The target is a ribosomal protein eL8/eL30/eS12/Gadd45 domain-containing protein from Characiphysae.

Target sequence: MVNENKSLVEALQSADADGRVTVGVYECAKIMTDDPDSVSFCVLAMDEEFECDIALQIHFTLIQAFCFDNDISIVRVNDVQRLAEIVSAKDETEDCHCLLITSPADGSWEDPALEKLHMFCEESRRSNDWLPEITLPAR

Starting nanobody, numbered sequentially: EVQLVESGGGLVQPGRSLTLSCAASGFSVSTWTMGWYRQAPGKQRELVAAILSGLIVYADSVKGRFTISRDNAKNSIYLQMNSLRPEDTALYYCAARDNHTFDDYWGQGTQVTVSS

Co-folded model of the target and the binder:
Amino acid sequence: MVNENKSLVEALQSADADGRVTVGVYECAKIMTDDPDSVSFCVLAMDEEFECDIALQIHFTLIQAFCFDNDISIVRVNDVQRLAEIVSAKDETEDCHCLLITSPADGSWEDPALEKLHMFCEESRRSNDWLPEITLPAR
Amino acid sequence: EVQLVESGGGLVQPGRSLTLSCAASGFSVSTWTMGWYRQAPGKQRELVAAILSGLIVYADSVKGRFTISRDNAKNSIYLQMNSLRPEDTALYYCAARDNHTFDDYWGQGTQVTVSS
Repeated sequence: MVNENKSLVEALQSADADGRVTVGVYECAKIMTDDPDSVSFCVLAMDEEFECDIALQIHFTLIQAFCFDNDISIVRVNDVQRLAEIVSAKDETEDCHCLLITSPADGSWEDPALEKLHMFCEESRRSNDWLPEITLPAR
Repeated sequence: EVQLVESGGGLVQPGRSLTLSCAASGFSVSTWTMGWYRQAPGKQRELVAAILSGLIVYADSVKGRFTISRDNAKNSIYLQMNSLRPEDTALYYCAARDNHTFDDYWGQGTQVTVSS
């Protein structure tokens, strides 16, 4: 039985290999605006230091509100560097604070890891946890 | 040089409307996070509305009454405030955030007073 942290790593690696991961707060917001139907899954990286930044909280509030209104599954992680490693970011920028997984252009949807993540998010919302945290495994 | 200039504040009766404007220079409002905040005397500054690309959020207290909008040609954002209440009395600030550096910029504020 695959748990949610393994499912997240698998889903991100698969989507990254297909070129279906978008990185960056503005880049993600632009896709959400221009092509919302293509958005499958969202990841927010929230370090302890970023929890005290009111302006960063605004970015996350905007992204969360959109995901809630459009039934997009969303989780938070607390390790920006580990997230960057998983999606093969060369990371000349530090913009792994928001990632999206988009659906394949041909409409095929068959990633079991994403289905498990979706169910995890639905169960979390029933328990009144609207932004559940996933701890990424050590490398 | 980044500048934000608010205008449109004033004294109005409850139930009336006002439109606030924020003219920006030194950056494009279409690519930065823009927002309206307010601070009443003795209270903490609170978010009223924010916009990033096509994403918009409102505080629960103003949802359905206030509308944020953006005009890229004028490099400006607006706050349409309808059905104003005495509780909306505050100094209203325009704010902008550079999405690459995370630097924040604030205007000087425009006063809105709702009183009979």

All structures and binding outcomes here are computed predictions, and none has been checked by experiment.

## Trial 1: G54Q and L55Y

With G54Q and L55Y in CDR2, the binder's predicted affinity falls sharply. In the starting design, the G54 backbone hydrogen-bonds to target T33, while L55 nestles among target A29, M32, L62, I63 and F66. The variant cannot be placed reliably. Larger side chains may crowd this hydrophobic patch, though neither mutation is tested alone. The starting sequence remains the working design.

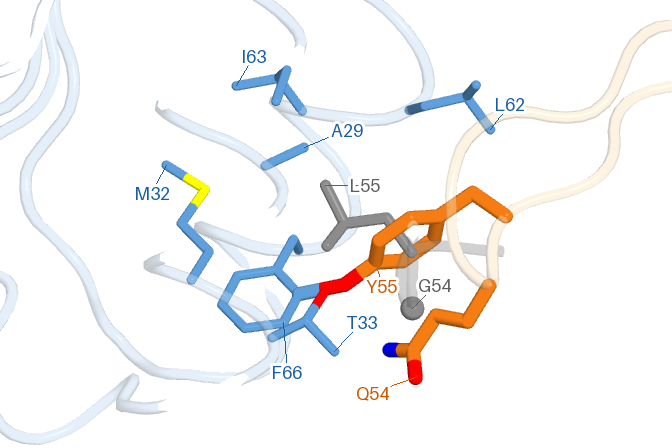
G54Q and L55Y, with old side chains in gray and new in orange, and target A29, M32, T33, L62, I63 and F66 in blue. Each close-up shows one of several predicted models, with close polar atoms joined by dashes; only those that persist from model to model count as bonds in the text.

## Trial 2: S53L and N99P

Pairing S53L with N99P seems to help predicted binding greatly. In CDR2, leucine gives up serine's hydrogen bond to target T33 but lies against target Y26, A29, K30 and T33. In CDR3, proline loses asparagine's hydrogen bond to target H59 and stays against target Y26, which binder H100 now also touches. Broader nonpolar contact plausibly outweighs the lost bonds. Both mutations enter the working design.

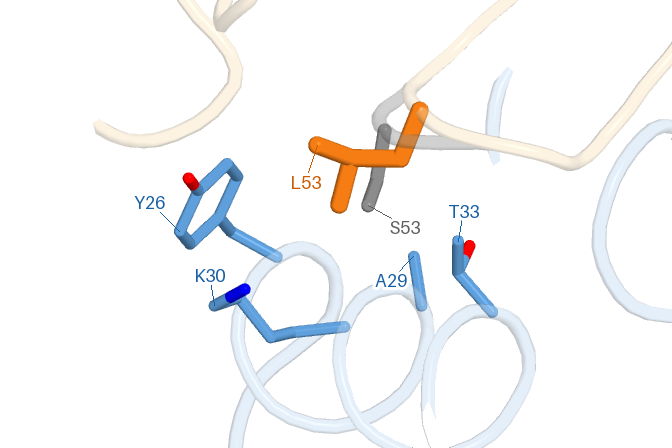
S53L beside target Y26, A29, K30 and T33.

## Trial 3: L55F and F102W

The L55F and F102W variant shows much poorer predicted binding and is set aside. In the working design, L55 fills its hydrophobic patch and CDR3's F102 rests on target A55, L56 and H59. Either enlargement could spoil the fit, but no dependable pose emerges to show which.

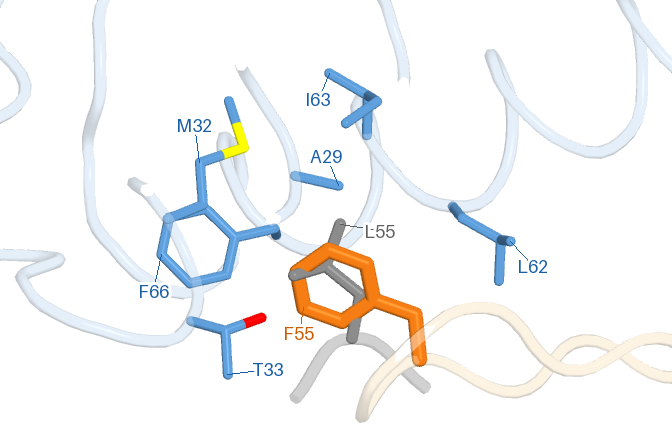
L55F among target A29, M32, T33, L62, I63 and F66.

## Trial 4: T33Y and G54I

After T33Y and G54I, modelled binding deteriorates severely, and neither is kept. Binder T33, in CDR1, hydrogen-bonds to target H59, and the G54 backbone bonds to target T33. The variant's placement is uncertain. These close polar contacts may leave little room for a ring or a branched side chain.

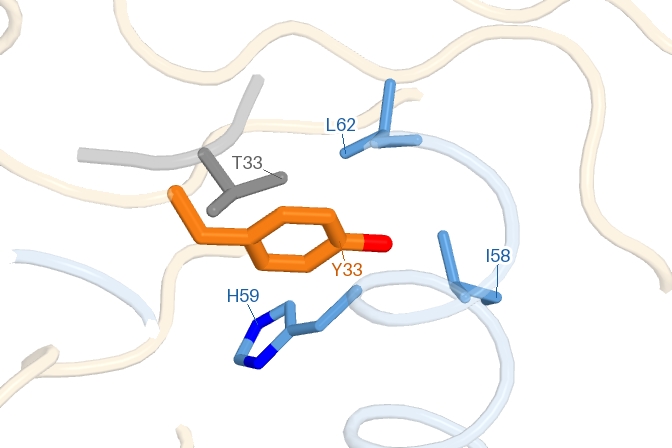
T33Y near target I58, H59 and L62.

## Trial 5: L52V

With L52V, predicted affinity drops steeply. L52 in CDR2 touches target A29, whereas the valine variant adopts a different pose, with V52 against target F68 and W130. Leucine's longer reach may help seat the loop, although its modest contact hardly explains so large a shift. L52 stays.

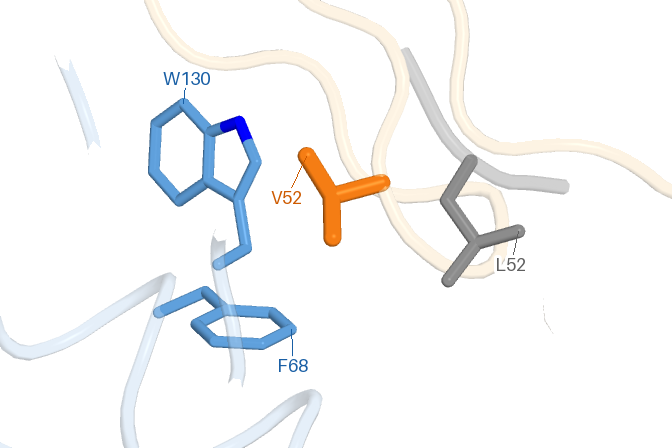
L52V with target F68 and W130, the earlier binder overlaid on the variant's pose.

## Trial 6: I51Y and H100M

Combining I51Y and H100M seems to hurt predicted binding badly, so both are dropped. I51 in CDR2 only grazes target L62, while H100 in CDR3 leans on target Y26. Without a trustworthy model of the new complex, the effects of adding one ring and removing another cannot be separated.

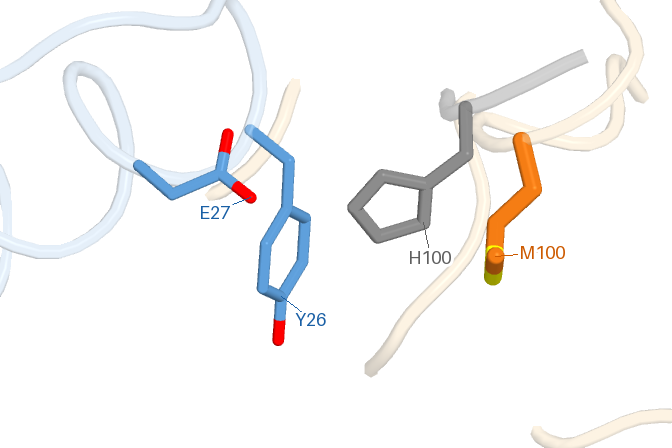
H100M near target Y26 and E27, the variant overlaid on the working design's pose.

## Trial 7: I51W

The I51W variant shows far poorer computed binding and is not kept. It has no convincing pose, and isoleucine's faint contact with target L62 does not explain why. A rigid, bulky ring might disturb the shape of CDR2 itself.

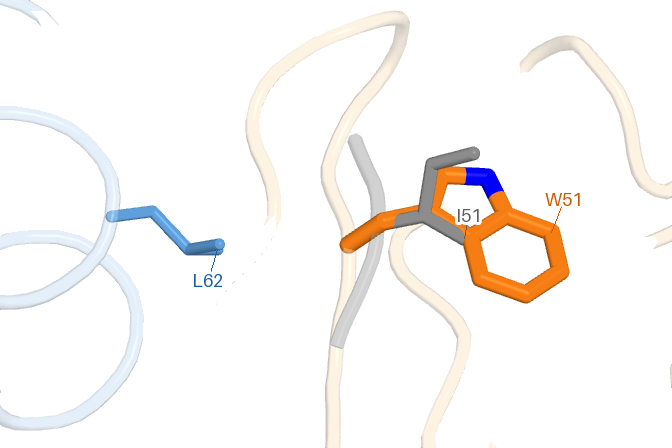
I51W beside target L62.

## Trial 8: T33F and A50Y

Predicted binding deteriorates greatly after T33F and A50Y, leaving the working design unchanged. Phenylalanine lacks the hydroxyl that threonine offers target H59, and tyrosine adds bulk where CDR2's A50 meets target L62. Crowding is plausible, but the new contacts cannot be assigned with confidence.

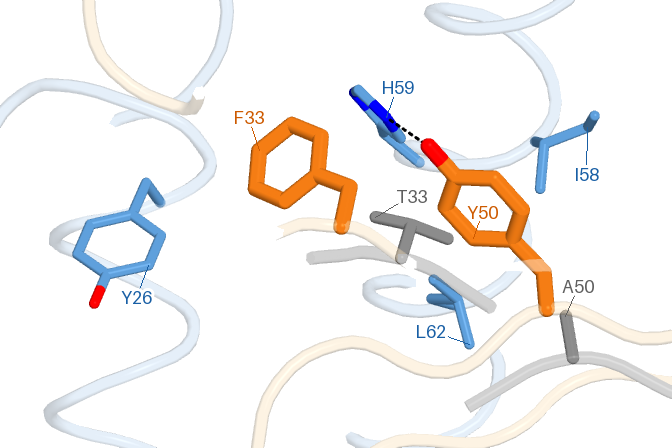
T33F and A50Y with target Y26, I58, H59 and L62.

## Trial 9: D104A

With D104A, predicted affinity rises. This CDR3 aspartate only brushes target A55, and alanine makes no consistent target contact, so packing does not explain the gain. In the starting design, D104 lies near target D53, which suggests that removing its negative charge eases repulsion. D104A joins the working design.

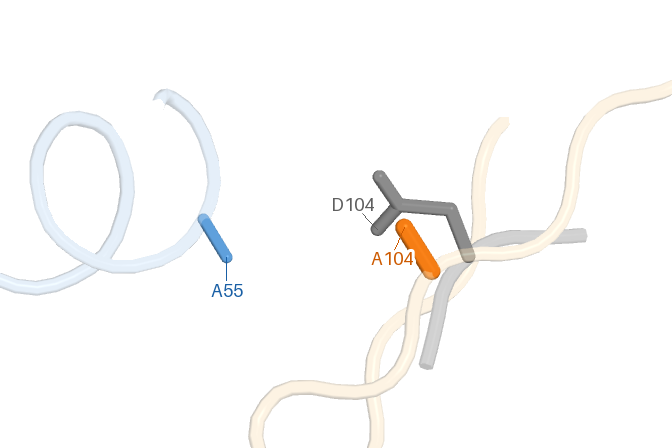
D104A near target A55.

## Trial 10: V57T and R97F

Together, V57T and R97F seem to help predicted binding. In CDR3, phenylalanine keeps arginine's contacts with target A55 and H59 and adds target I54 and I58. Binder framework residues Y37 and W106 also reach I54, and binder F102 meets target D95. In CDR2, threonine retains valine's contact with target L62 but loses T61 and A65.

Covering the target's isoleucines with nonpolar groups is a plausible source of the gain, though the paired mutations prevent assigning credit. Both are carried forward.

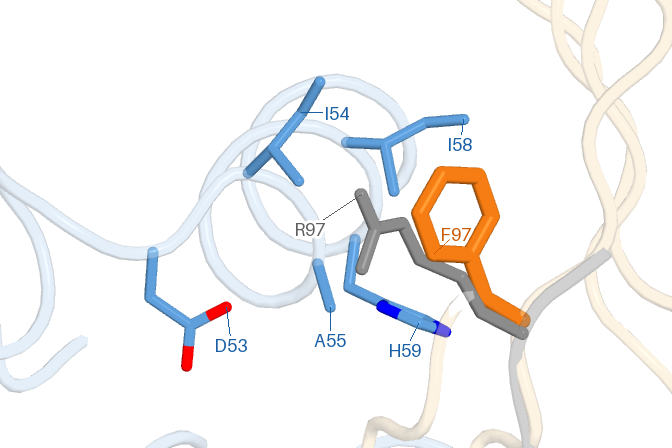
R97F with target D53, I54, A55, I58 and H59.

## Trial 11: T31L

The T31L variant shows essentially unchanged predicted binding. Both threonine and leucine at this CDR1 position merely skim target Y26, so the added hydrophobic surface apparently finds nothing to cover. The working design keeps T31.

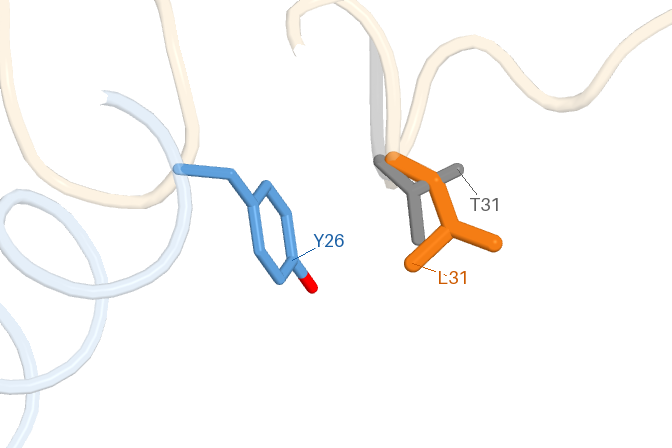
T31L beside target Y26.

## Trial 12: I51R

After I51R, modelled binding remains comparable, and the mutation is not adopted. Arginine, like isoleucine, scarcely reaches target L62. Binder L52 gains contact with target Y26, while some packing on target I54 and I58 is lost. Size alone therefore cannot explain the I51W result: a flexible chain may fit where a rigid ring cannot.

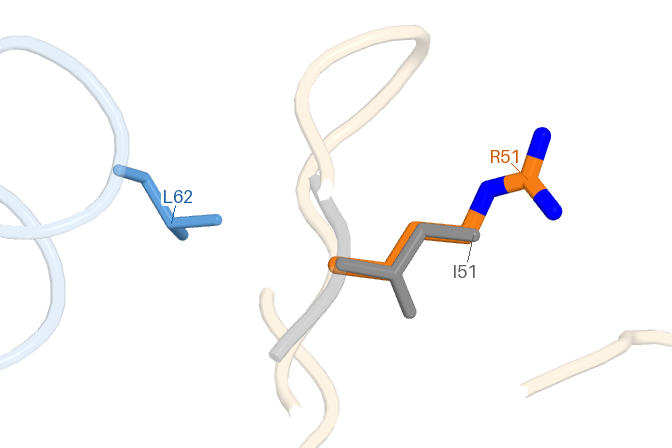
I51R beside target L62.

## Trial 13: T33S and G35W

With T33S and G35W in CDR1, predicted affinity falls a long way. Serine preserves the hydrogen bond to target H59 but loses threonine's contact with target I58. Tryptophan presses on I58, which glycine hardly touches, yet binder A50 loses I58, and binder Y37 and F97 lose target I54. The large ring may wedge the surfaces apart. Neither mutation is retained.

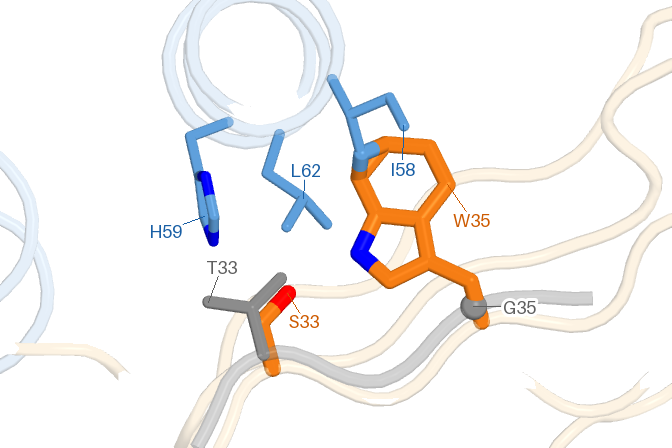
T33S and G35W with target I58, H59 and L62.

## Trial 14: P99H and F102R

The pair P99H and F102R seems neutral for predicted binding. Histidine, like proline, rests on target Y26. Arginine keeps phenylalanine's packing on target A55 and L56, gives up V25 and H59, and forms salt bridges with target E49, D53 and D95. Binder F97 also loses target H59. Lost packing and the cost of stripping water from charges may offset the bridges. The working design stays as it is.

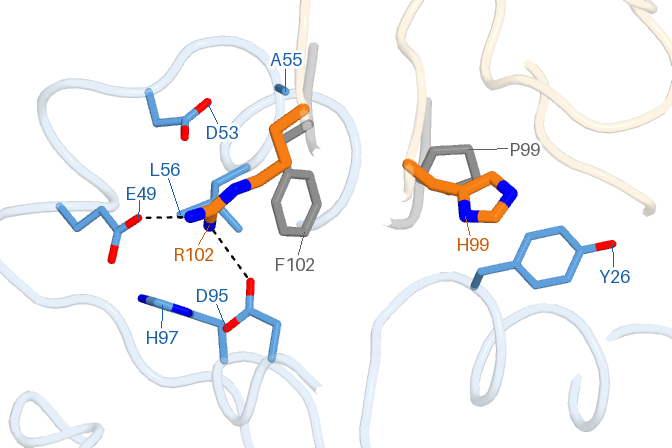
P99H and F102R with target Y26, E49, D53, A55, L56 and D95.

## Trial 15: F97E

The F97E variant shows poorer predicted binding. Phenylalanine spans target I54, A55, I58 and H59, whereas glutamate touches only H59, and binder W106 also loses I54. This single mutation suggests that a negative charge is a poor substitute for a ring over this largely nonpolar surface. F97 stays.

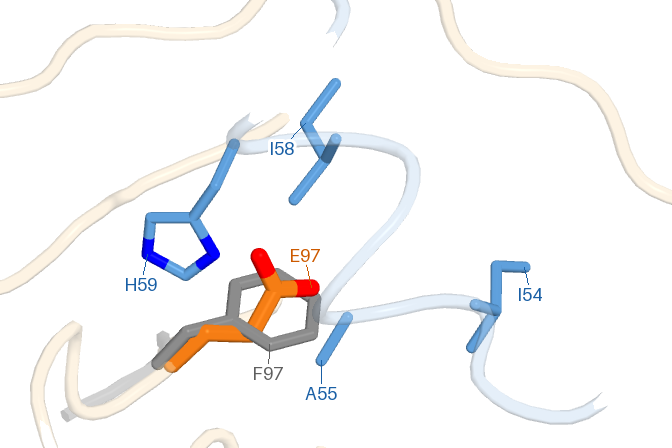
F97E with target I54, A55, I58 and H59.

## Trial 16: L55M and F97W

Computed binding deteriorates after L55M and F97W, and neither is kept. Methionine retains leucine's contacts and adds target T33. Tryptophan loses phenylalanine's contact with target I54, while binder Y37 loses target I54 and I58, and binder T33 loses I58. The larger ring may displace its neighbours, though methionine could also contribute.

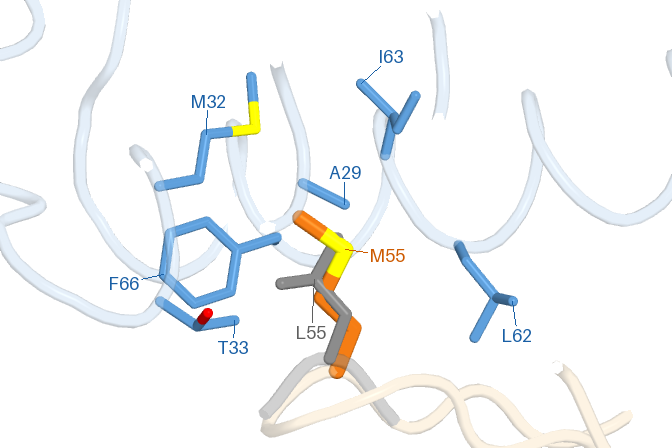
L55M among target A29, M32, T33, L62, I63 and F66.

## The final design

The best design carries S53L, V57T, R97F, N99P and D104A. It is predicted to bind far better than the starting nanobody, and its interface is modelled with confidence.

Final sequence: EVQLVESGGGLVQPGRSLTLSCAASGFSVSTWTMGWYRQAPGKQRELVAAILLGLITYADSVKGRFTISRDNAKNSIYLQMNSLRPEDTALYYCAAFDPHTFDAYWGQGTQVTVSS

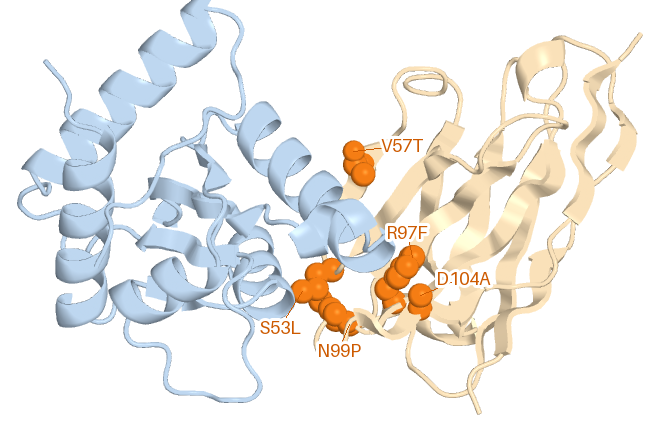
The whole complex, with the target in pale blue, the binder in pale orange and the mutated side chains as orange spheres.

## What this target wants from a binder

The predictions favor closely fitted nonpolar side chains against the target's helices. In CDR2, these are leucines at 52 and 53 around target A29, and leucine at 55 in the patch lined by target M32, L62, I63 and F66. Phenylalanine at binder position 97 covers target I54 and I58, helped by framework Y37, L47 and W106. Binder P99 and H100 meet target Y26, and position 102 accepts phenylalanine or, alongside P99H, arginine.

Small residues complete the favored fit: binder T33 hydrogen-bonds to target H59, the G54 backbone bonds to target T33, and alanine is preferred to aspartate at 104.

The predictions argue against tryptophan at 51, valine at 52 and glutamate at 97. Added bulk at binder positions 33, 35, 50, 54 and 55, and tryptophan at 97 or 102, also look risky, although that evidence comes only from paired mutations.